Designing a minibinder for a cullin N-terminal domain

A histidine, able both to pack and to hydrogen bond, sits among the greasy side chains of a helical surface on the target, a cullin N-terminal domain-containing protein from Adineta steineri. The binder is a helical protein of 71 residues. All structures and effects described here come from computation, and none has been measured.

Target: MVLHKHGQTLYENTRELILEHLVEKVRRRLAGLSSTEFLVTLKQIWNDYERSMVMIPCILMYMDRVYVLEQKLEPVCDLGLRLFRENIILFWTAREYFNNALREMMTRERHGEILDRTTINDISLMLTKLKINEADFYDEDLQTWCVQ

Starting binder: DKYDKYLEKIDSGNASSSELAEFLLDILKELGNENAEEVVKEFRSNEKAMLFFKPILIEIVKELIKIIKSS

Modelled complex:
């Protein structure tokens, strides 16, 4: 079929485009941010990225459903999640930035500040969707504080 | 040919997110996507995601046009 001879190129180009965007745009947006700016920016990037990874398969519909199944490839949505995990969350020292930001929030709360935990909850959902175990990602002292 | 005009606007950097959605609608209909209007409606309603996605969408549109012209 005419469509299957385009499937490999379309899939591979889509993978490379997503990877390039993560490496060239997303990493740069996260670089050099304060702890507070990092968490908020990461949440915003994740929301936009997750939405985009749902939308791409809708455009590629026949190619993603048929070609991916025939070649036993990772669906584009799952590919996008894996690339984000590998190139954003696990590649940079994001764990240290993330835990430092949480520790600053914990210190502020202990000093009497009332915090909005919405960003923490959203990040926790992100880690779950990326199949990252929260207990392995959060420093031990922060795990107790984050759980309610 | 309208697809040549779409490519010209894309290559010149002059295609807005709204125009890309229009290009995508035409392209998906040409390829026989029965859900083309629903897909494009979702893109139009998500301007932030569309802005995030625009560089990727541009290249996908170019590839889909190549498929149309080769068939």
């Amino acid at each position: 079929m005419v469509l299957h001879k385009h499937g490999q190129t379309l899939y591979e180009n889509t993978r490379e485009l997503i990877l390039e965007h993560l490496v060239e745009k997303v990493r740069r947006r996260l670089a050099g941010l304060s702890s507070t700016e990092f968490l908020v920016t990461l949440k915003q990037i994740w929301n936009d990225y997750e939405r985009s990874m749902v939308m791409i398969p809708c455009i590629l519909m026949y190619m993603d459903r048929v070609y991916v199944l025939e070649q036993k490839l990772e669906p584009v949505c799952d590919l996008g999640l894996r690339l984000f995990r590998e190139n954003i969350i696990l590649f940079w020292t994001a764990r240290e930035y993330f835990n430092n930001a949480l520790r600053e929030m914990m210190t502020r709360e202990r000093h009497g500040e009332i915090l909005d935990r919405t960003t923490i909850n959203d990040i926790s959902l992100m880690l779950t969707k990326l199949k990252i175990n929260e207990a392995d990602f959060y420093d031990e002292d922060l795990q107790t504080w984050c759980v309610q | 040919d309208k697809y040549d005009k779409y490519l010209e606007k894309i290559d010149s950097g002059n295609a807005s997110s709204s125009e890309l959605a229009e290009f995508l609608l035409d392209i998906l209909k040409e390829l026989g996507n029965e859900n083309a209007e629903e897909v494009v409606k979702e893109f139009r309603s998500n301007e932030k995601a569309m802005l995030f996605f625009k560089p990727i969408l541009i290249e996908i549109v170019k590839e889909l046009i190549k498929i149309i012209k080769s068939s």

Each trial is compared with the parent sequence, the best design up to that point. Substitutions are always in the binder and are carried forward only where stated.

Trial 1. What does Lys48Arg do in the binder's fourth helix, where the lysine rests against target Asp48?

Result: Predicted affinity is higher, and Arg48 joins the parent sequence. The arginine keeps the packing and adds a salt bridge to target Asp48, the likely source of the gain.

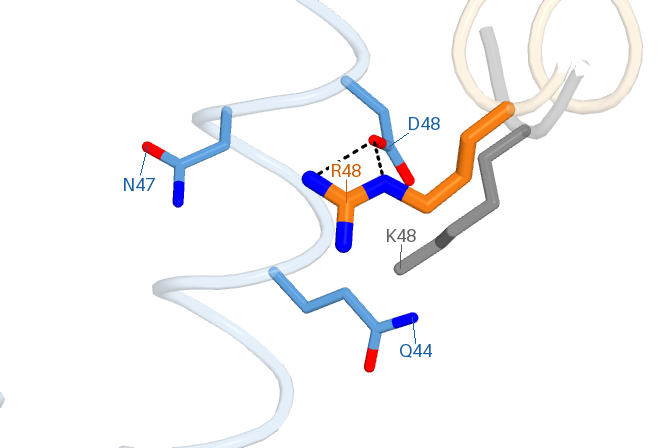
Lys48Arg near target Asp48, with the old side chain gray, the new one orange and target residues blue. Each close-up shows one of several predicted models, with close polar atoms joined by dashes; the description keeps to bonds found in a majority of the models.

Trial 2. How does Arg48Tyr fare, putting a ring in place of that salt-bridging arginine?

Result: It is predicted to destabilize the complex. Tyrosine only grazes target Asp48, and losing the charge pair without a replacement probably explains the decline.

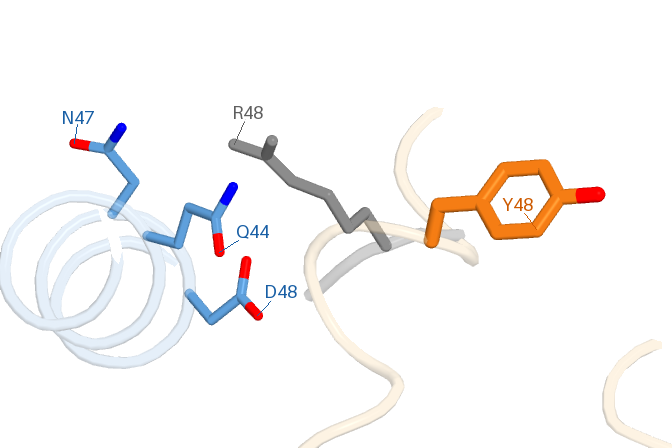
Arg48Tyr beside target Gln44, Asn47 and Asp48.

Trial 3. What if Arg48Ser offers target Asp48 a small hydroxyl instead?

Result: Predicted affinity is about the same, and Arg48 stays. Serine hydrogen bonds to the aspartate, which suggests that a direct polar interaction matters more here than charge itself.

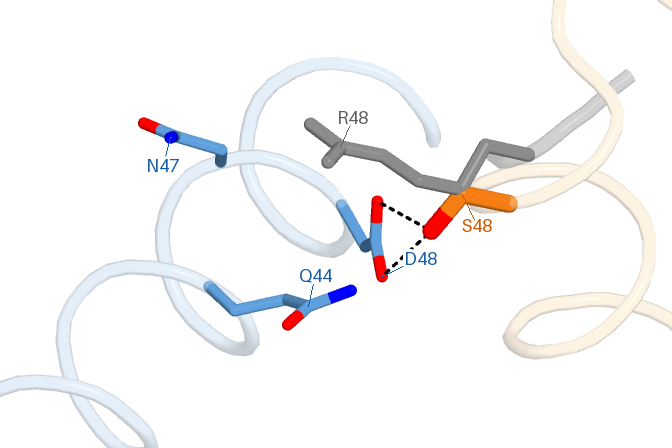
Arg48Ser beside target Gln44, Asn47 and Asp48.

Trial 4. What follows from Asn33Phe, in a binder loop where the asparagine lies against target Met61?

Result: The design is far less likely to bind, by the model. The ring barely reaches target Cys58 and Met61, and binder Leu31 and Ile67 lose target Leu3. The added bulk may disturb the loop's seating.

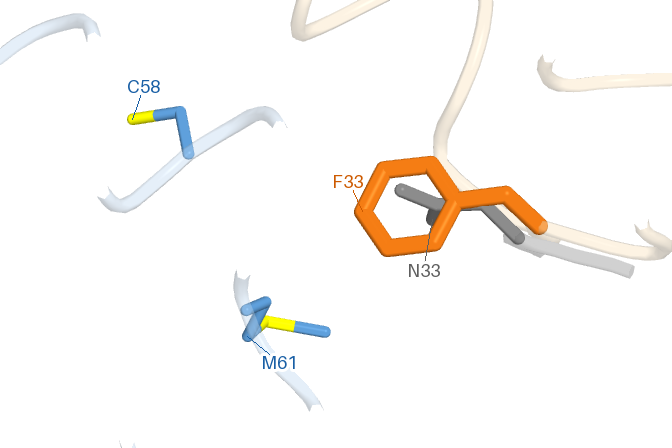
Asn33Phe near target Cys58 and Met61.

Trial 5. What does Ile60Glu do in the fourth helix, where the isoleucine lightly touches target Leu17, Ile56, Ile59 and Leu60?

Result: Predicted affinity is much lower, and the model cannot place the binder reliably. The new contacts are therefore unknown, but burying a charge among these hydrophobic residues would plausibly be costly.

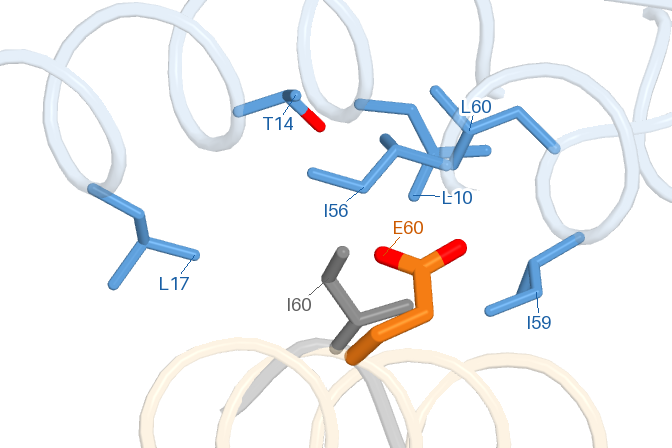
Ile60Glu, overlaid on the parent's pose, near target Leu17, Ile56, Ile59 and Leu60.

Trial 6. How does Phe43Tyr affect the third helix, where the phenylalanine packs against target Met55?

Result: The added hydroxyl is predicted to destabilize the complex greatly. Tyrosine still meets target Met55, although binder Phe52 loses target Ile45. The contacts do not explain so large a drop.

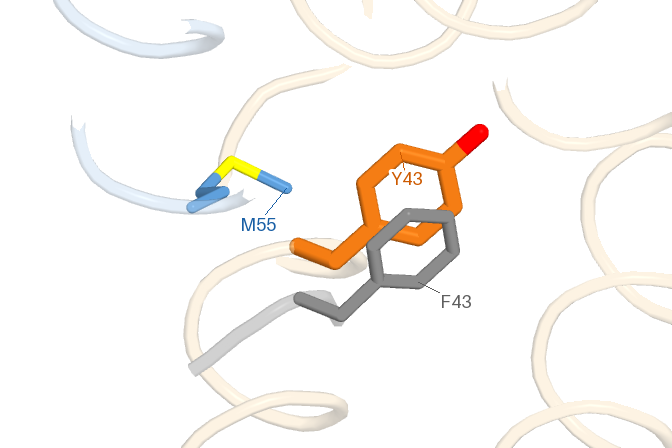
Phe43Tyr next to target Met55.

Trial 7. What happens with Ile67Asp, late in the fourth helix, where the isoleucine contacts target Leu3, His6 and Leu10?

Result: Predicted affinity falls sharply. Aspartate hydrogen bonds to target His6 and still touches Leu3 but loses Leu10, while binder Leu31 loses target Val2 and Leu3. One hydrogen bond apparently cannot replace the hydrophobic packing.

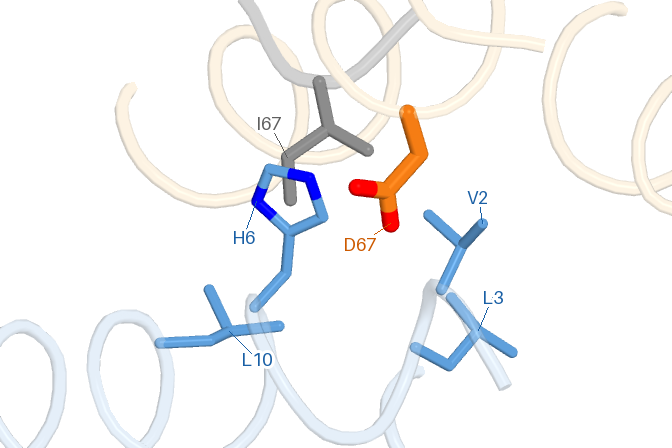
Ile67Asp among target Val2, Leu3, His6 and Leu10.

Trial 8. What about Ile67Gln, polar but uncharged, against the same patch?

Result: By the model, binding is far less likely. Glutamine retains only target His6. Taken with the aspartate, this suggests that the patch prefers a nonpolar partner.

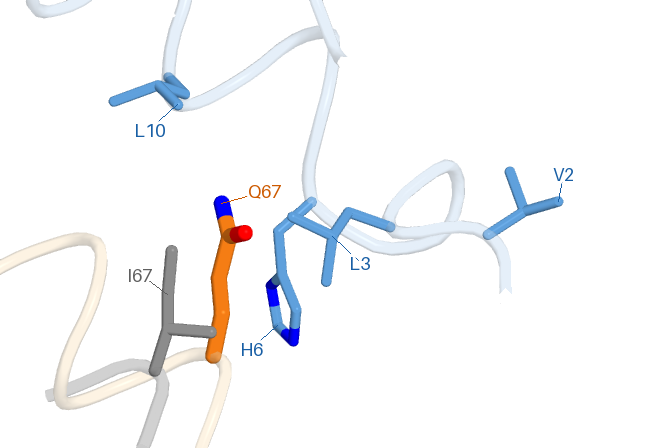
Ile67Gln among target Val2, Leu3, His6 and Leu10.

Trial 9. What does Ile56Val do midway along the fourth helix, where the isoleucine meets target Leu17, Ile18 and His21?

Result: It is predicted to stabilize the complex, and Val56 enters the parent sequence. Valine gives up target Ile18 but keeps the other two, while binder Ala49 gains target Met55 and binder Ile60 gains target Ile59. The smaller side chain may let the helix settle closer.

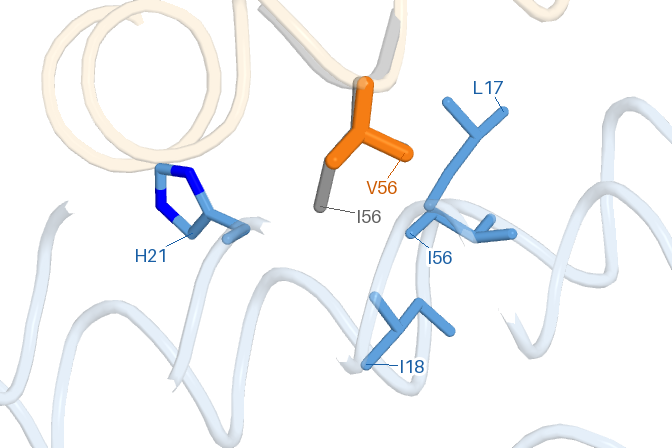
Ile56Val near target Leu17, Ile18 and His21.

Trial 10. How does Leu57Phe fare next door, where the leucine only brushes target Ile59?

Result: Predicted affinity is lower. The ring packs against target Met55, Ile56 and Ile59, but binder Ala49 and Phe53 lose target Met55, and binder Ile60 loses target Ile59. It seems to win contacts by displacing its neighbors.

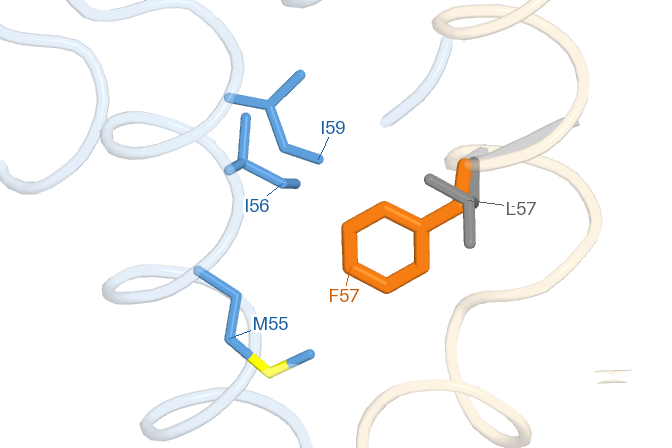
Leu57Phe near target Met55, Ile56 and Ile59.

Trial 11. What do Leu31Met and Gly32Ile do together at the end of the second helix, where the leucine touches target Leu3 and the loop glycine has no stable partner?

Result: The pair is predicted to destabilize the complex severely. Methionine keeps target Leu3, isoleucine makes only glancing contacts, and binder Ile67 loses target Leu3. The turn may need glycine's flexibility, though neither substitution is tested alone.

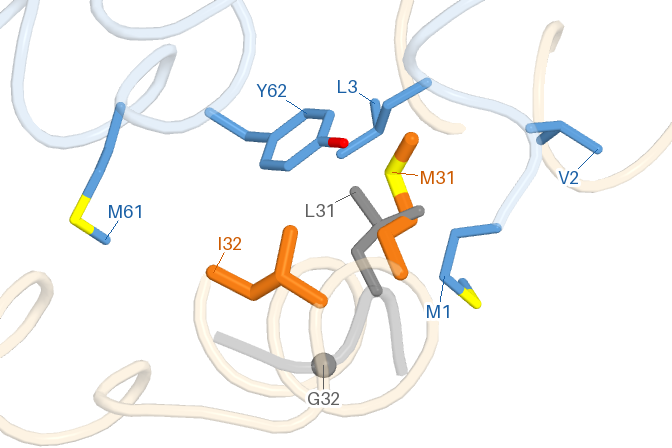
Leu31Met and Gly32Ile near target Met1, Leu3, Met61 and Tyr62.

Trial 12. What comes of combining Arg48Glu, at the salt bridge to target Asp48, with Ile67Val, where the isoleucine now touches target Val2, Leu3 and His6?

Result: Predicted affinity is far lower. Glutamate puts a negative charge close to target Asp48, and valine reaches only target His6. Repulsion and lost packing could both contribute.

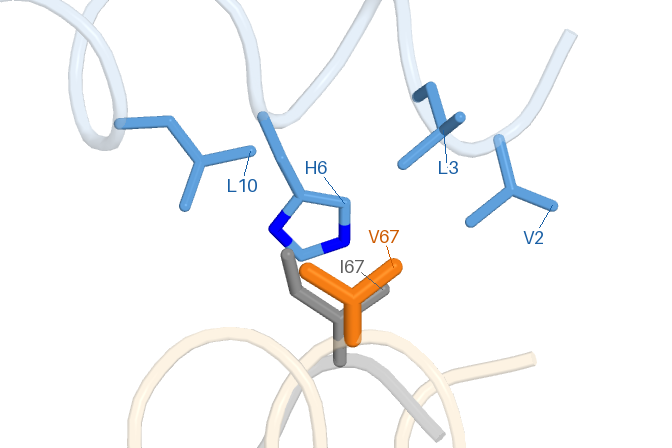
Ile67Val near target Val2, Leu3, His6 and Leu10.

Trial 13. How do Asn46Tyr and Ala49Leu fare, in a loop and early in the fourth helix, where both original residues contact target Arg51 and Met55?

Result: The model makes binding much less likely. Tyrosine keeps only target Arg51, leucine meets target Asp48, Ser52 and Met55, and binder Phe52 loses a backbone hydrogen bond to target His21. Together, the larger side chains may crowd this junction.

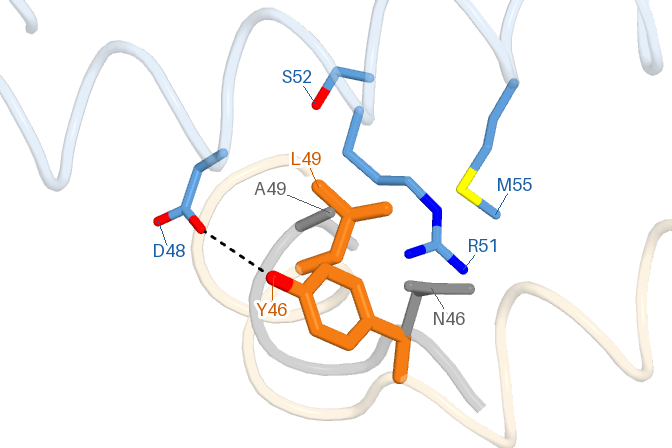
Asn46Tyr and Ala49Leu near target Asp48, Arg51, Ser52 and Met55.

Trial 14. What does Phe23Tyr do in the second helix, where the phenylalanine has no lasting target contact?

Result: Predicted affinity is essentially unchanged, and Phe23 stays. Tyrosine also remains clear of the target, which probably explains the indifference.

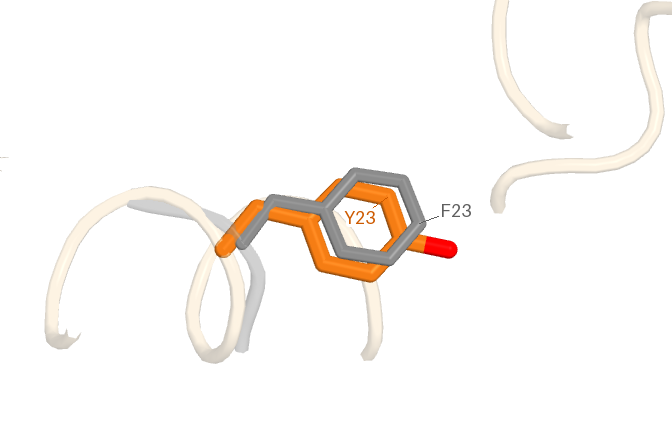
Phe23Tyr, with no target residue close enough to draw.

Trial 15. What happens when Phe43Ile and Phe53Gln replace two rings, the first against target Met55 and Ile59, the second against target Ser52, Met55 and Ile56?

Result: A large destabilization of the complex is predicted. Isoleucine keeps only target Ile59, and glutamine only target Ser52. Both let go of target Met55, so reduced hydrophobic cover is a likely cause, though their shares cannot be separated.

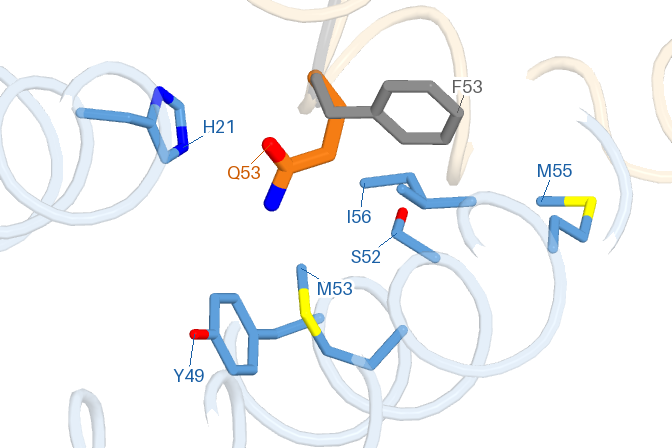
Phe53Gln near target Ser52, Met55 and Ile56.

Trial 16. How does Pro55Ala affect the fourth helix, where the proline lies against target His21?

Result: Predicted affinity drops steeply. Alanine holds no steady contact, and binder Phe53 shifts from target Met55 toward His21, Tyr49 and Met53. Although alanine suits helices, it seems to offer the histidine too little.

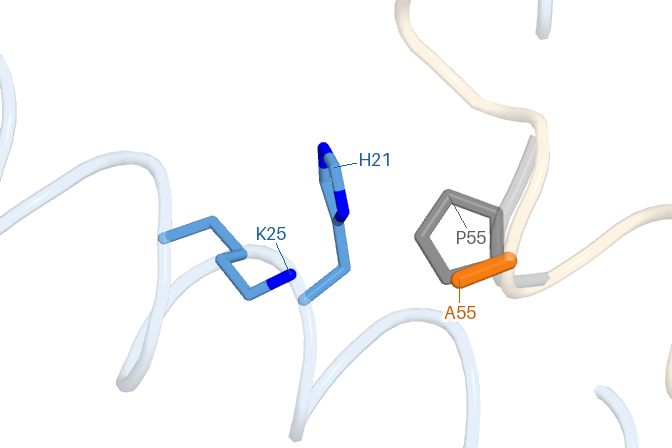
Pro55Ala near target His21 and Lys25.

Trial 17. What do Glu42Met and Pro55Asp do, replacing a third-helix glutamate that forms a salt bridge with target Arg51 and the proline against target His21?

Result: The design is more likely to bind, by the model, and both substitutions join the parent sequence. Methionine trades the salt bridge for packing against target Met55 and Cys58. Aspartate packs against target His21 and Lys25, hydrogen bonding to the first and forming a salt bridge with the second. Either substitution, or both, could supply the gain.

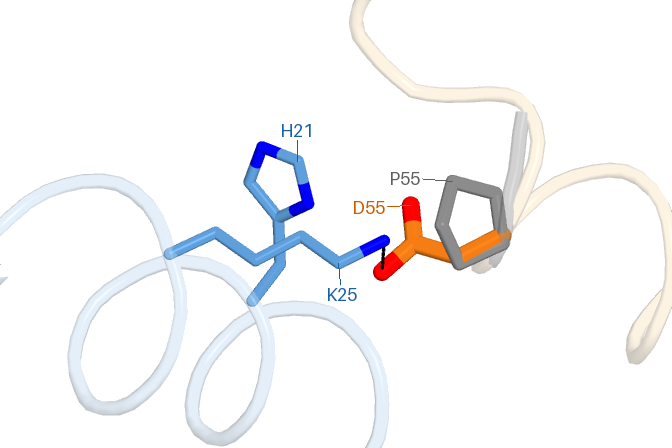
Pro55Asp near target His21 and Lys25.

Trial 18. What follows from Asn46Asp with Ala49Leu, where the asparagine and alanine both touch target Arg51 and Met55?

Result: Predicted affinity is much lower. Aspartate forms a salt bridge with target Arg51 and leucine adds target Asp48 and Ser52, but binder Phe52 loses target His21 and Val26, and binder Phe53 loses target Met55. Leucine, shared with trial 13, may push the rings out of place, but it is never tested alone.

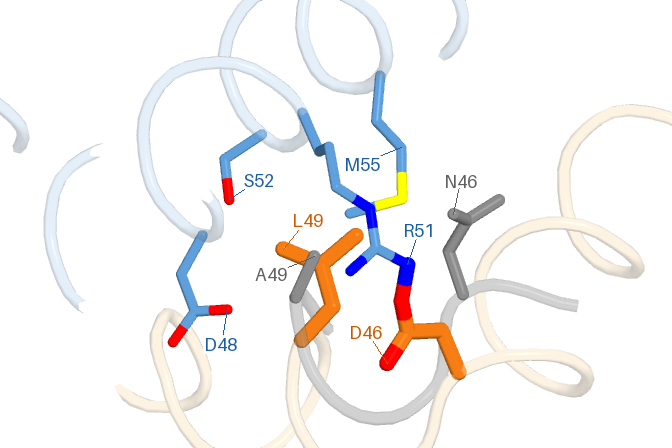
Asn46Asp and Ala49Leu near target Asp48, Arg51, Ser52 and Met55.

The best design comes from trial 17 and carries Glu42Met, Lys48Arg, Pro55Asp and Ile56Val. Its predicted affinity is far higher than the starting binder's, and its interface is modelled with confidence.

Final binder: DKYDKYLEKIDSGNASSSELAEFLLDILKELGNENAEEVVKMFRSNERAMLFFKDVLIEIVKELIKIIKSS

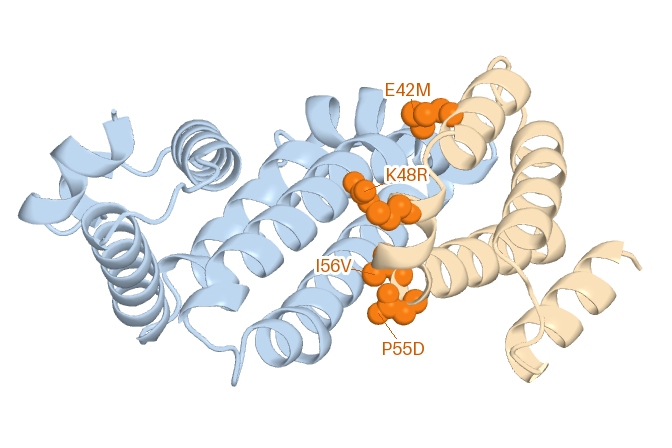
The final complex, with the target pale blue, the binder pale orange and side chains that differ from the start as orange spheres.

The predictions favor a closely fitted hydrophobic center. Binder Phe43 and Phe53 cover target Met55, joined by Met42, while binder Phe52, never varied, spans target His21, Val26, Ile45, Asp48 and Tyr49. Binder position 56 does better with valine than isoleucine, position 60 favors a nonpolar side chain facing target Ile59, and position 67 favors isoleucine against target Leu3 and His6. Around this center, the model favors arginine or serine at binder position 48 for target Asp48, and a side chain at position 55 that engages target His21, as aspartate does while also pairing with target Lys25.

The predictions argue against polar residues at binder positions 60 and 67, tyrosine at 43 or 48, alanine at 55, and phenylalanine at 33 or 57. On the weaker evidence of paired substitutions, they also favor keeping binder Gly32 and Ala49 small and keeping negative charge away from target Asp48.